Designing a minibinder for a bacterial iron-sulfur cluster assembly protein

Target sequence: MAAGKPVPAPLDIAESLKSVFDPEIPTNVYDLGLIYDINVASSGDVVVLMTLTAPNCPAAGILPDDVAKTAAGVPGTARVGVILTFDVPWDKEMMSEIADVELGLTI

Starting minibinder, 77 residues: SPPSYYTGLNKVKPDPKEKKKIKELIDEVEKKDLSEKEAKKIFEEVSKIRPVSLIIYGDEPFPIKFVLKNIKKYLLN

Computed backbone of the complex, before any changes:
């Protein structure tokens, strides 16, 4: 238990990331498929593995910091690190069904 | 503006030779119980093979060994 609160579940972190939005695509980073993995240690330390829609995306200097900050606000979280990778590169097929509807990609 | 040809070049997963090298590097950290400073050097070597970036929230050092464990899990599975 970190700081007298239970260590968060990866799903608690994932839910918090639904408040973080890609600046170009009006969909949160979780439903957009940018979050590849979330790991929470027994210490409350959190690693979020993520990508961007493209390696040279203007969000590269902003979005990982926003993800890290948001995850750090989840009760029971200790330290937060975000691993940014493009291996495997993001593909629009990684989006959730909800994100497809919101973007008008499905008729 | 999205690079029209970038995704084709960067969609290739690590080949078996790259995976083996990355595994050897990360396993050395665990096997020899390396310090965080030494683990940081290993992270830099891994990133030269398959580039990754680490973004840390706050002022406190983040455990690089935890980062490497997650990279191993993700890239080698």
């Amino acid at each position: 238990m970190a700081a007298g609160k239970p260590v968060p579940a990866p799903l608690d972190i994932a839910e918090s990331l639904k408040s973080v939005f890609d600046p170009e695509i009006p969909t949160n980073v979780y439903d957009l498929g940018l979050i590849y993995d979330i790991n929470v240690a027994s210490s409350g330390d959190v690693v979020v593995l993520m990508t961007l829609t493209a390696p040279n995306c203007p969000a590269a200097g902003i979005l990982p910091d926003d993800v890290a900050k948001t995850a750090a606000g989840v009760p029971g979280t200790a330290r937060v690190g975000v691993i940014l990778t493009f291996d495997v590169p993001w593909d629009k097929e990684m989006m959730s069904e909800i994100a497809d509807v919101e973007l008008g990609l499905t008729i | 503006s999205p690079p029209s040809y970038y995704t084709g070049l960067n969609k290739v997963k690590p080949d078996p030779k790259e995976k083996k090298k990355i595994k050897e590097l990360i396993d050395e950290v665990e096997k020899k119980d390396l310090s965080e400073k030494e683990a940081k050097k290993i992270f830099e070597e891994v990133s030269k093979i398959r580039p990754v970036s680490l973004i840390i929230y706050g002022d406190e050092p983040f455990p690089i060994k935890f980062v490497l464990k997650n990279i191993k899990k993700y890239l080698l599975n």

The site centers on the target's strand from Arg79 to Thr85, which pairs with a binder strand. A target helix bearing Pro64 to Ala72 lies on one side, and strands bearing Tyr36 to Leu49 on the other. Every structure and outcome here is a prediction, with no measured affinity behind it. Each candidate makes two changes to the parent, the best binder so far.

1. What happens when Asn10, which has no steady contact, goes to Trp, and Tyr57, lying against the target's Ala68, Lys69 and Ala72, goes to Ile? The pair is predicted to destabilize the complex severely. No reliable binding mode emerges, perhaps because Ile cannot cover the helix as the ring does.

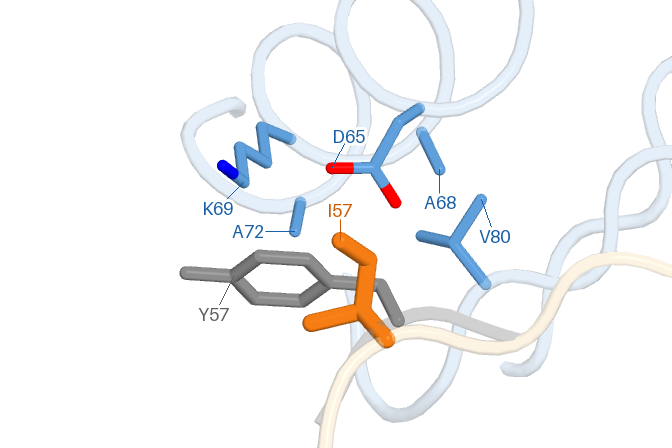
Tyr57 to Ile near the target's Ala68, Lys69 and Ala72, with the old side chain gray, the new one orange and target residues blue. Throughout, dashed lines are the polar contacts of just the one model drawn; some don't hold up in repeat predictions, and the text doesn't count them.

2. Arg50 forms a salt bridge with the target's Asp87, and Ser53 pairs its backbone with the target's Leu84. How do Arg50 to His and Ser53 to Asn fare? They underperform in silico. The binder shifts and the pairing survives, but His50 merely rests against Asp87, which may contribute.

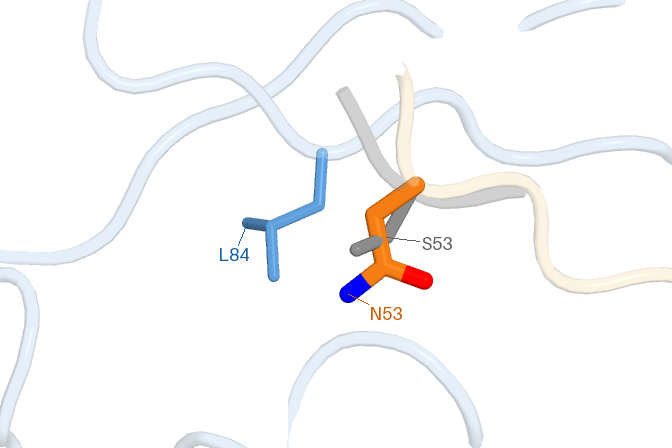
Ser53 to Asn beside the target's Leu84.

3. Phe62 sits among the target's Asp45, Val47 and Arg79 to Gly81. What follows from Phe62 to Ile, with Asn10 to Tyr? Predicted affinity is about unchanged, so the parent stays. Tyr10 finds no partner, Ile62 keeps every contact but Val47, and the binder's Pro61 loses its hydrogen bond to Arg79.

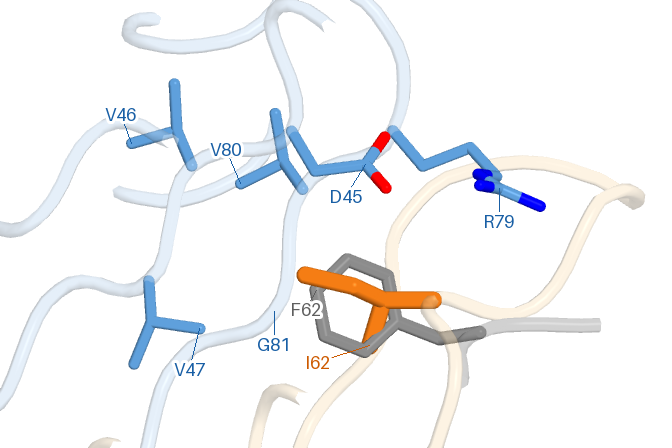
Phe62 to Ile among the target's Asp45, Val47 and Arg79 to Gly81.

4. Ile55 touches the target's Pro64 and Asp65. What about Ile55 to Arg, with the noncontacting Ser1 to Pro? This is expected to reduce affinity. Arg55 gains a salt bridge to Asp65, but the binder moves, suggesting that the long side chain fits awkwardly.

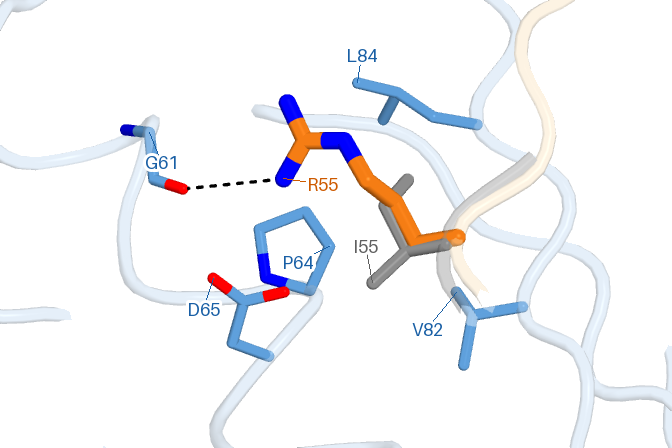
Ile55 to Arg near the target's Pro64 and Asp65.

5. Phe66 covers the target's Asn39, Ala41 and Asp45 to Val47, while Tyr74 meets its Tyr36, Leu49 and Val88. What do Phe66 to Ser and Tyr74 to Ala do? The candidate underperforms badly in silico, with no dependable placement. Removing both rings probably strips much of the buried surface from this binder helix.

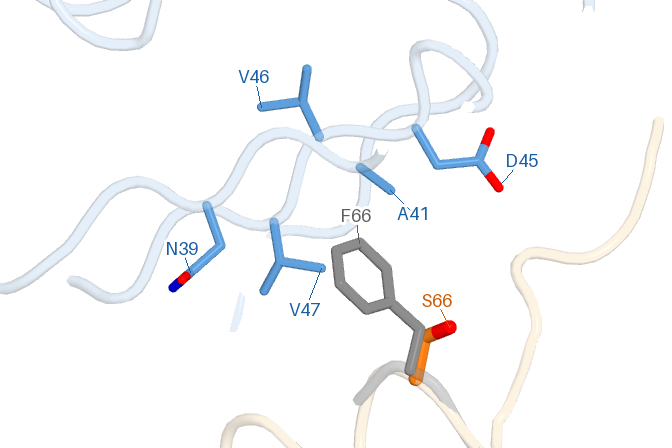
Phe66 to Ser by the target's Asn39, Ala41 and Val47.

6. How do Arg50 to Thr and Ile55 to Glu play out opposite the target's Asp87 and Asp65, respectively? The computed outcome is level with the parent, which stays. Glu55 puts like charges close together, but the binder shifts, and Thr50 hydrogen-bonds to Asp87 while the binder's Leu75 also reaches it, possibly compensating.

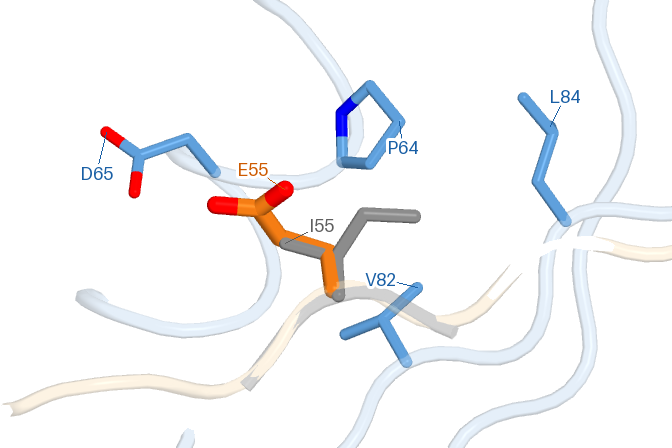
Ile55 to Glu near the target's Pro64 and Asp65.

7. What comes of the noncontacting Tyr6 to Arg, with Phe62 to Leu beside the target's Val47 and Gly81? They are predicted to destabilize the complex. Arg6 grazes the target's Glu93, Leu62 misses Val47, and the binder's Leu54 and Phe66 lose contacts. Since Ile62 also misses Val47, those wider losses may matter more.

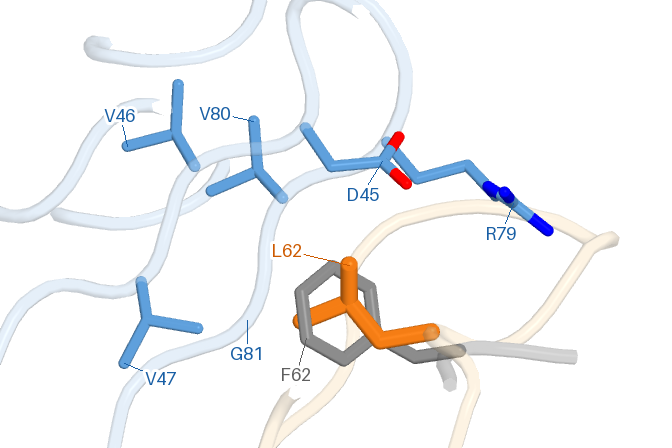
Phe62 to Leu among the target's Asp45, Val47 and Arg79 to Gly81.

8. What if Arg50, bridging to the target's Asp87, goes to Lys, and Ile55, against its Pro64 and Asp65, goes to Ser? Affinity is expected to hold steady, and the parent is kept. Lys50 preserves the salt bridge, and Ser55 trades packing on Asp65 for a hydrogen bond, apparently an even exchange.

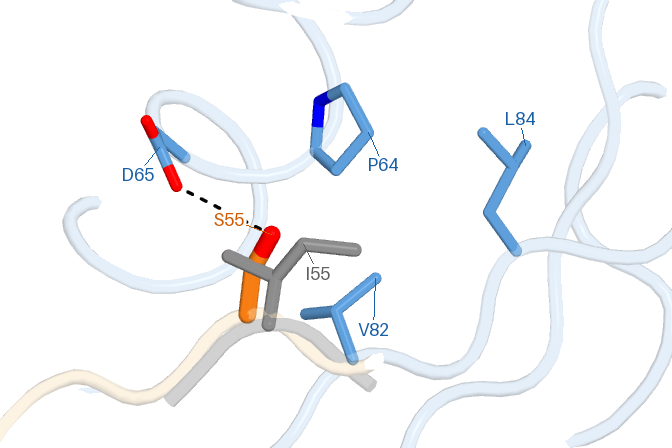
Ile55 to Ser near the target's Pro64 and Asp65.

9. Pro3 makes no steady contact, whereas Phe62 lies between two target strands. How do Pro3 to Leu and Phe62 to Met compare? They are expected to reduce affinity sharply. The model cannot settle on a complex, and flexible Met may fill the site less firmly than Phe or Ile.

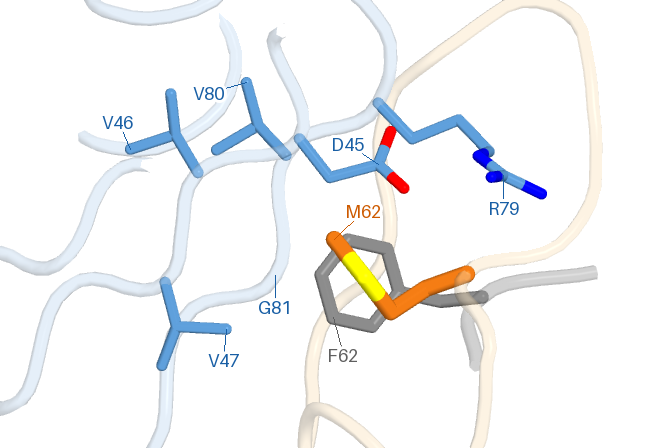
Phe62 to Met among the target's Asp45, Val47 and Arg79 to Gly81.

10. What results from Ser53 to Asn, opposite the target's Leu84, and Phe66 to Trp, over its Ala41 and Val47? The complex is predicted to be greatly destabilized, with no trustworthy arrangement. Asn53 still docks in candidate 2, so the bulk of Trp is the likelier cause.

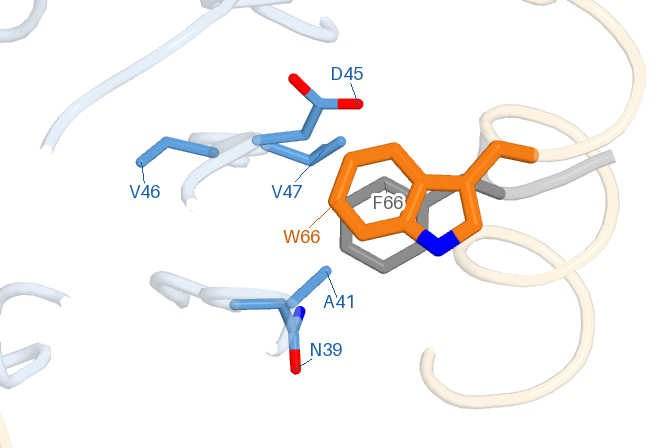
Phe66 to Trp by the target's Asn39, Ala41 and Val47.

11. How does the noncontacting Asn10 to Pro combine with Ile55 to Thr, at the target's Pro64 and Asp65? The candidate outperforms in silico and becomes the parent. Pro10 brushes the target's Val88, and Thr55 keeps the contacts of Ile. A compact, partly polar side chain may suit the acidic neighbor, though either change could be responsible.

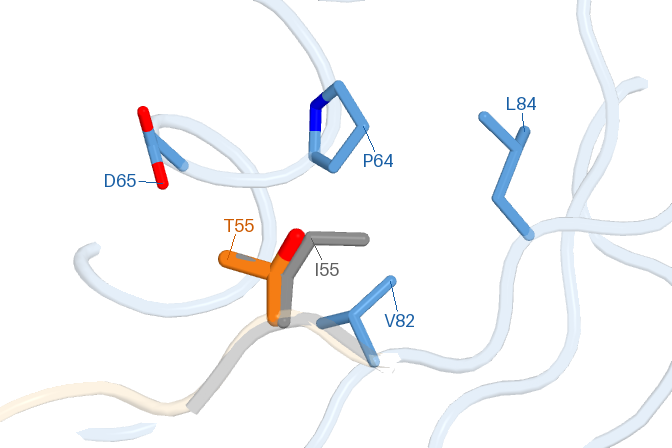
Ile55 to Thr near the target's Pro64 and Asp65.

12. Pro10 just reaches the target's Val88, and Pro63 leans on its Arg79. What about Pro10 to Lys and Pro63 to Ala? A large reduction in affinity is expected. Lys10 packs against Val88, but Ala63 hardly meets Arg79. Losing two prolines may also loosen the binder's loops.

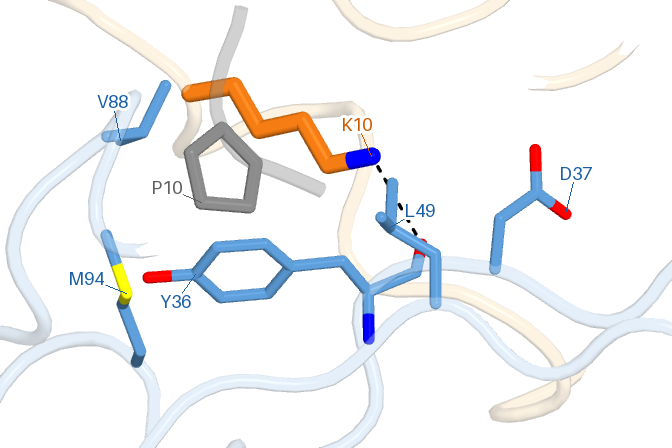
Pro10 to Lys near the target's Tyr36, Val88 and Met94.

13. What happens if Pro10, by the target's Val88, returns to Asn, and Val52, on its Ile83, goes to Ile? The two designs are comparable in silico, so the parent stands. Asn10 loses contact, and Ile52 only skims the target's Ile83 to Thr85. This hints that Thr55 matters in candidate 11, without isolating it.

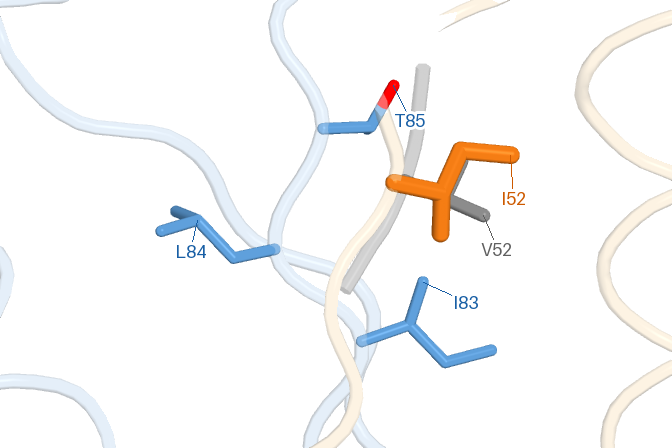
Val52 to Ile beside the target's Ile83, Leu84 and Thr85.

14. Phe62 and Pro63 both touch the target's Arg79. Where do Phe62 to His and Pro63 to Glu lead? They are predicted to destabilize the complex heavily, leaving its geometry uncertain. Glu could in principle pair with Arg79, but this loop probably depends on nonpolar packing and rigidity.

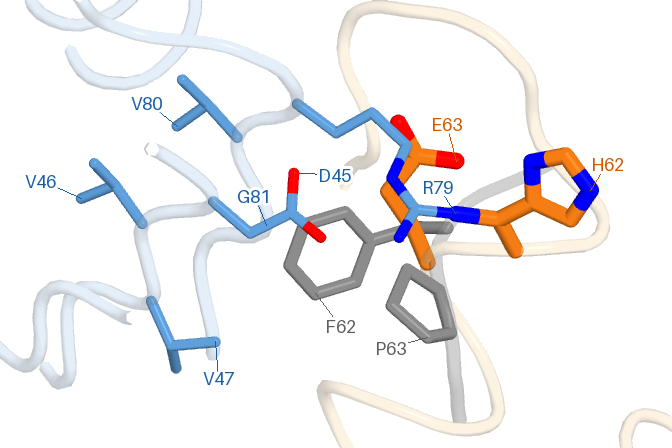
Phe62 to His and Pro63 to Glu near the target's Val47 and Arg79.

15. Thr55 and Tyr57 face the target helix and pair their backbones with its Val82 and Val80. How do Thr55 to Ala and Tyr57 to Pro fare? They are expected to reduce affinity. Ala55 loses Asp65, and Pro57 retains only Ala68. The Val80 hydrogen bond disappears, plausibly because proline has no amide hydrogen.

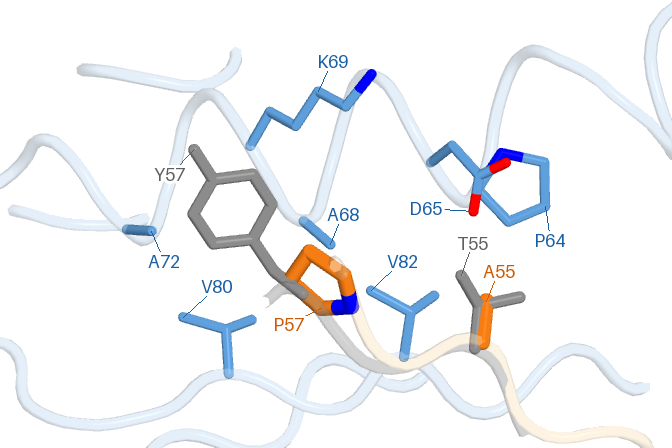
Thr55 to Ala and Tyr57 to Pro by the target's Asp65, Ala68 and Val80.

16. What follows from the noncontacting Gly8 to Lys, with Arg50 to Phe at the salt bridge to the target's Asp87? The pair is predicted to stabilize the complex and is carried forward. The binder shifts, Phe50 lies against Asp87, and the binder's Tyr74 regains a hydrogen bond to the target's Val88 backbone. Packing seems able to replace the charge pair, while Lys8, still without contacts, may steady its helix.

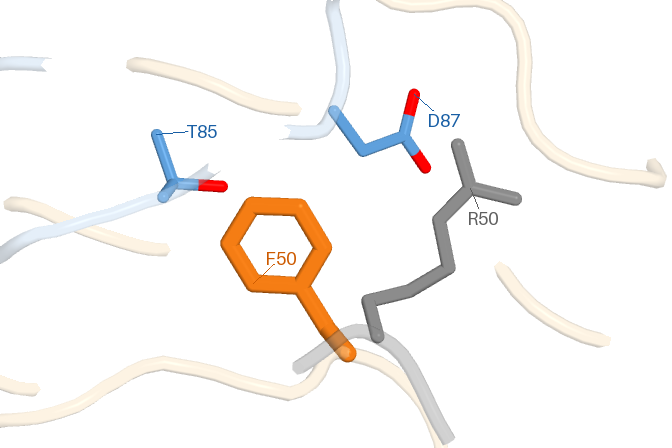
Arg50 to Phe near the target's Thr85 and Asp87.

17. Tyr57 spans the target's Ala68, Lys69 and Ala72, and Asn70 hydrogen-bonds to its Asn39. What do Tyr57 to Val and Asn70 to Leu do? They underperform by a wide margin in silico. Val57 reaches only Ala68 on the helix, and Leu70 gains the target's Leu49 but cannot make the hydrogen bond. The binder shifts, and its Phe62 loses the target's Asp45.

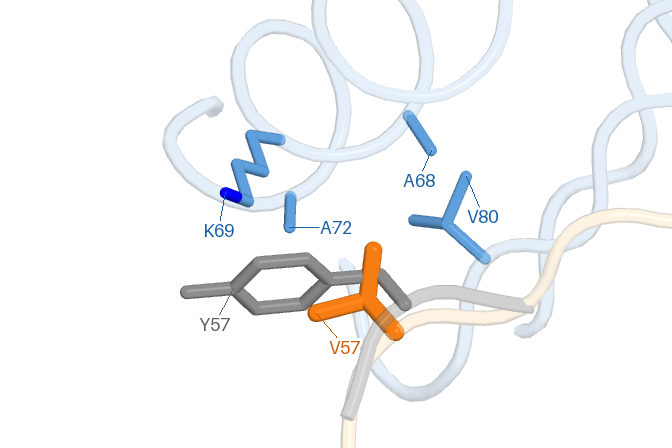
Tyr57 to Val by the target's Ala68, Lys69 and Ala72.

18. What if that same Tyr57 to Val accompanies Pro51 to Asp, where Pro grazes the target's Thr85? Affinity is expected to fall. The Asp51 backbone hydrogen-bonds to Thr85, but Val57 misses the target's Ala72, and the binder again shifts and loses the Phe62 contact with Asp45. The milder decline suggests that Leu70 adds to the damage in candidate 17.

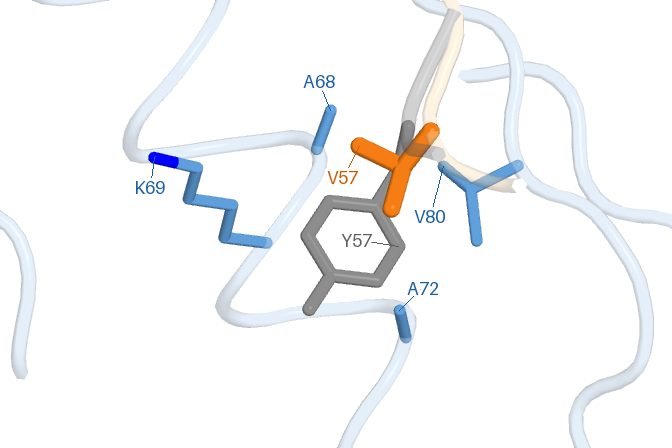
Tyr57 to Val by the target's Ala68, Lys69, Ala72 and Val80.

19. Leu9 rests on the target's Tyr36, and Glu18 has no steady contact. How do Leu9 to Gly and Glu18 to Asp turn out? They are expected to enhance affinity, and both are kept. Asp18 stays clear of the target, while Gly9 forms a backbone hydrogen bond with Tyr36, perhaps because glycine lets the loop approach more closely.

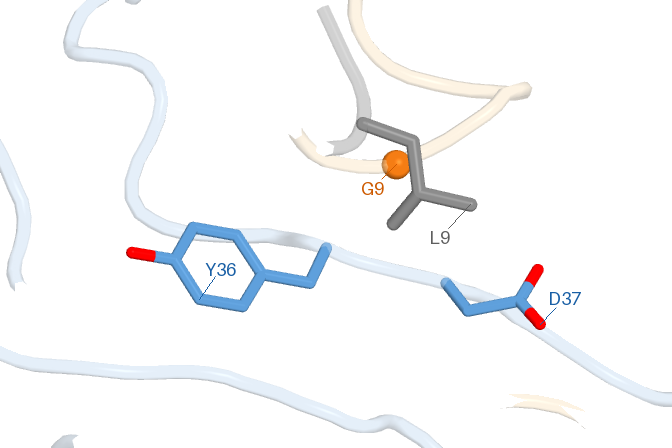
Leu9 to Gly beside the target's Tyr36 and Asp37.

Candidate 19 is the best overall, carrying Lys8, Gly9, Pro10, Asp18, Phe50 and Thr55. It far outperforms the starting design in silico, with a confidently modelled interface.

Final sequence: SPPSYYTKGPKVKPDPKDKKKIKELIDEVEKKDLSEKEAKKIFEEVSKIFPVSLTIYGDEPFPIKFVLKNIKKYLLN

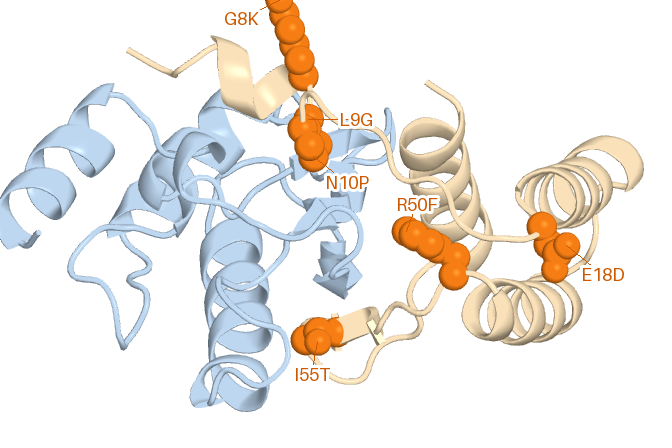
The final complex, with the target pale blue, the binder pale orange and side chains that differ from the start as orange spheres.

The predictions favor a binder whose residues 53, 55 and 57 pair their backbones with the target's Leu84, Val82 and Val80. Toward the target helix, they prefer compact Thr at 55 and the broad ring of Tyr at 57. Across the strand, they favor Phe62 (Ile is tolerated), Pro63 and Phe66 around the target's Val47 and Arg79, with polar Asn70 at its Asn39. Near the target's Tyr36, Asp87 and Val88, the favored design offers the rings of Phe50 and Tyr74 and a close-fitting Gly9 and Pro10 loop.

Because changes come in pairs, the cautions are inferences. The predictions argue against shrinking Tyr57, resizing Phe66, placing Leu, Met or His at 62, removing Pro63, making 70 nonpolar, or using a long Arg at 55 to gain a salt bridge.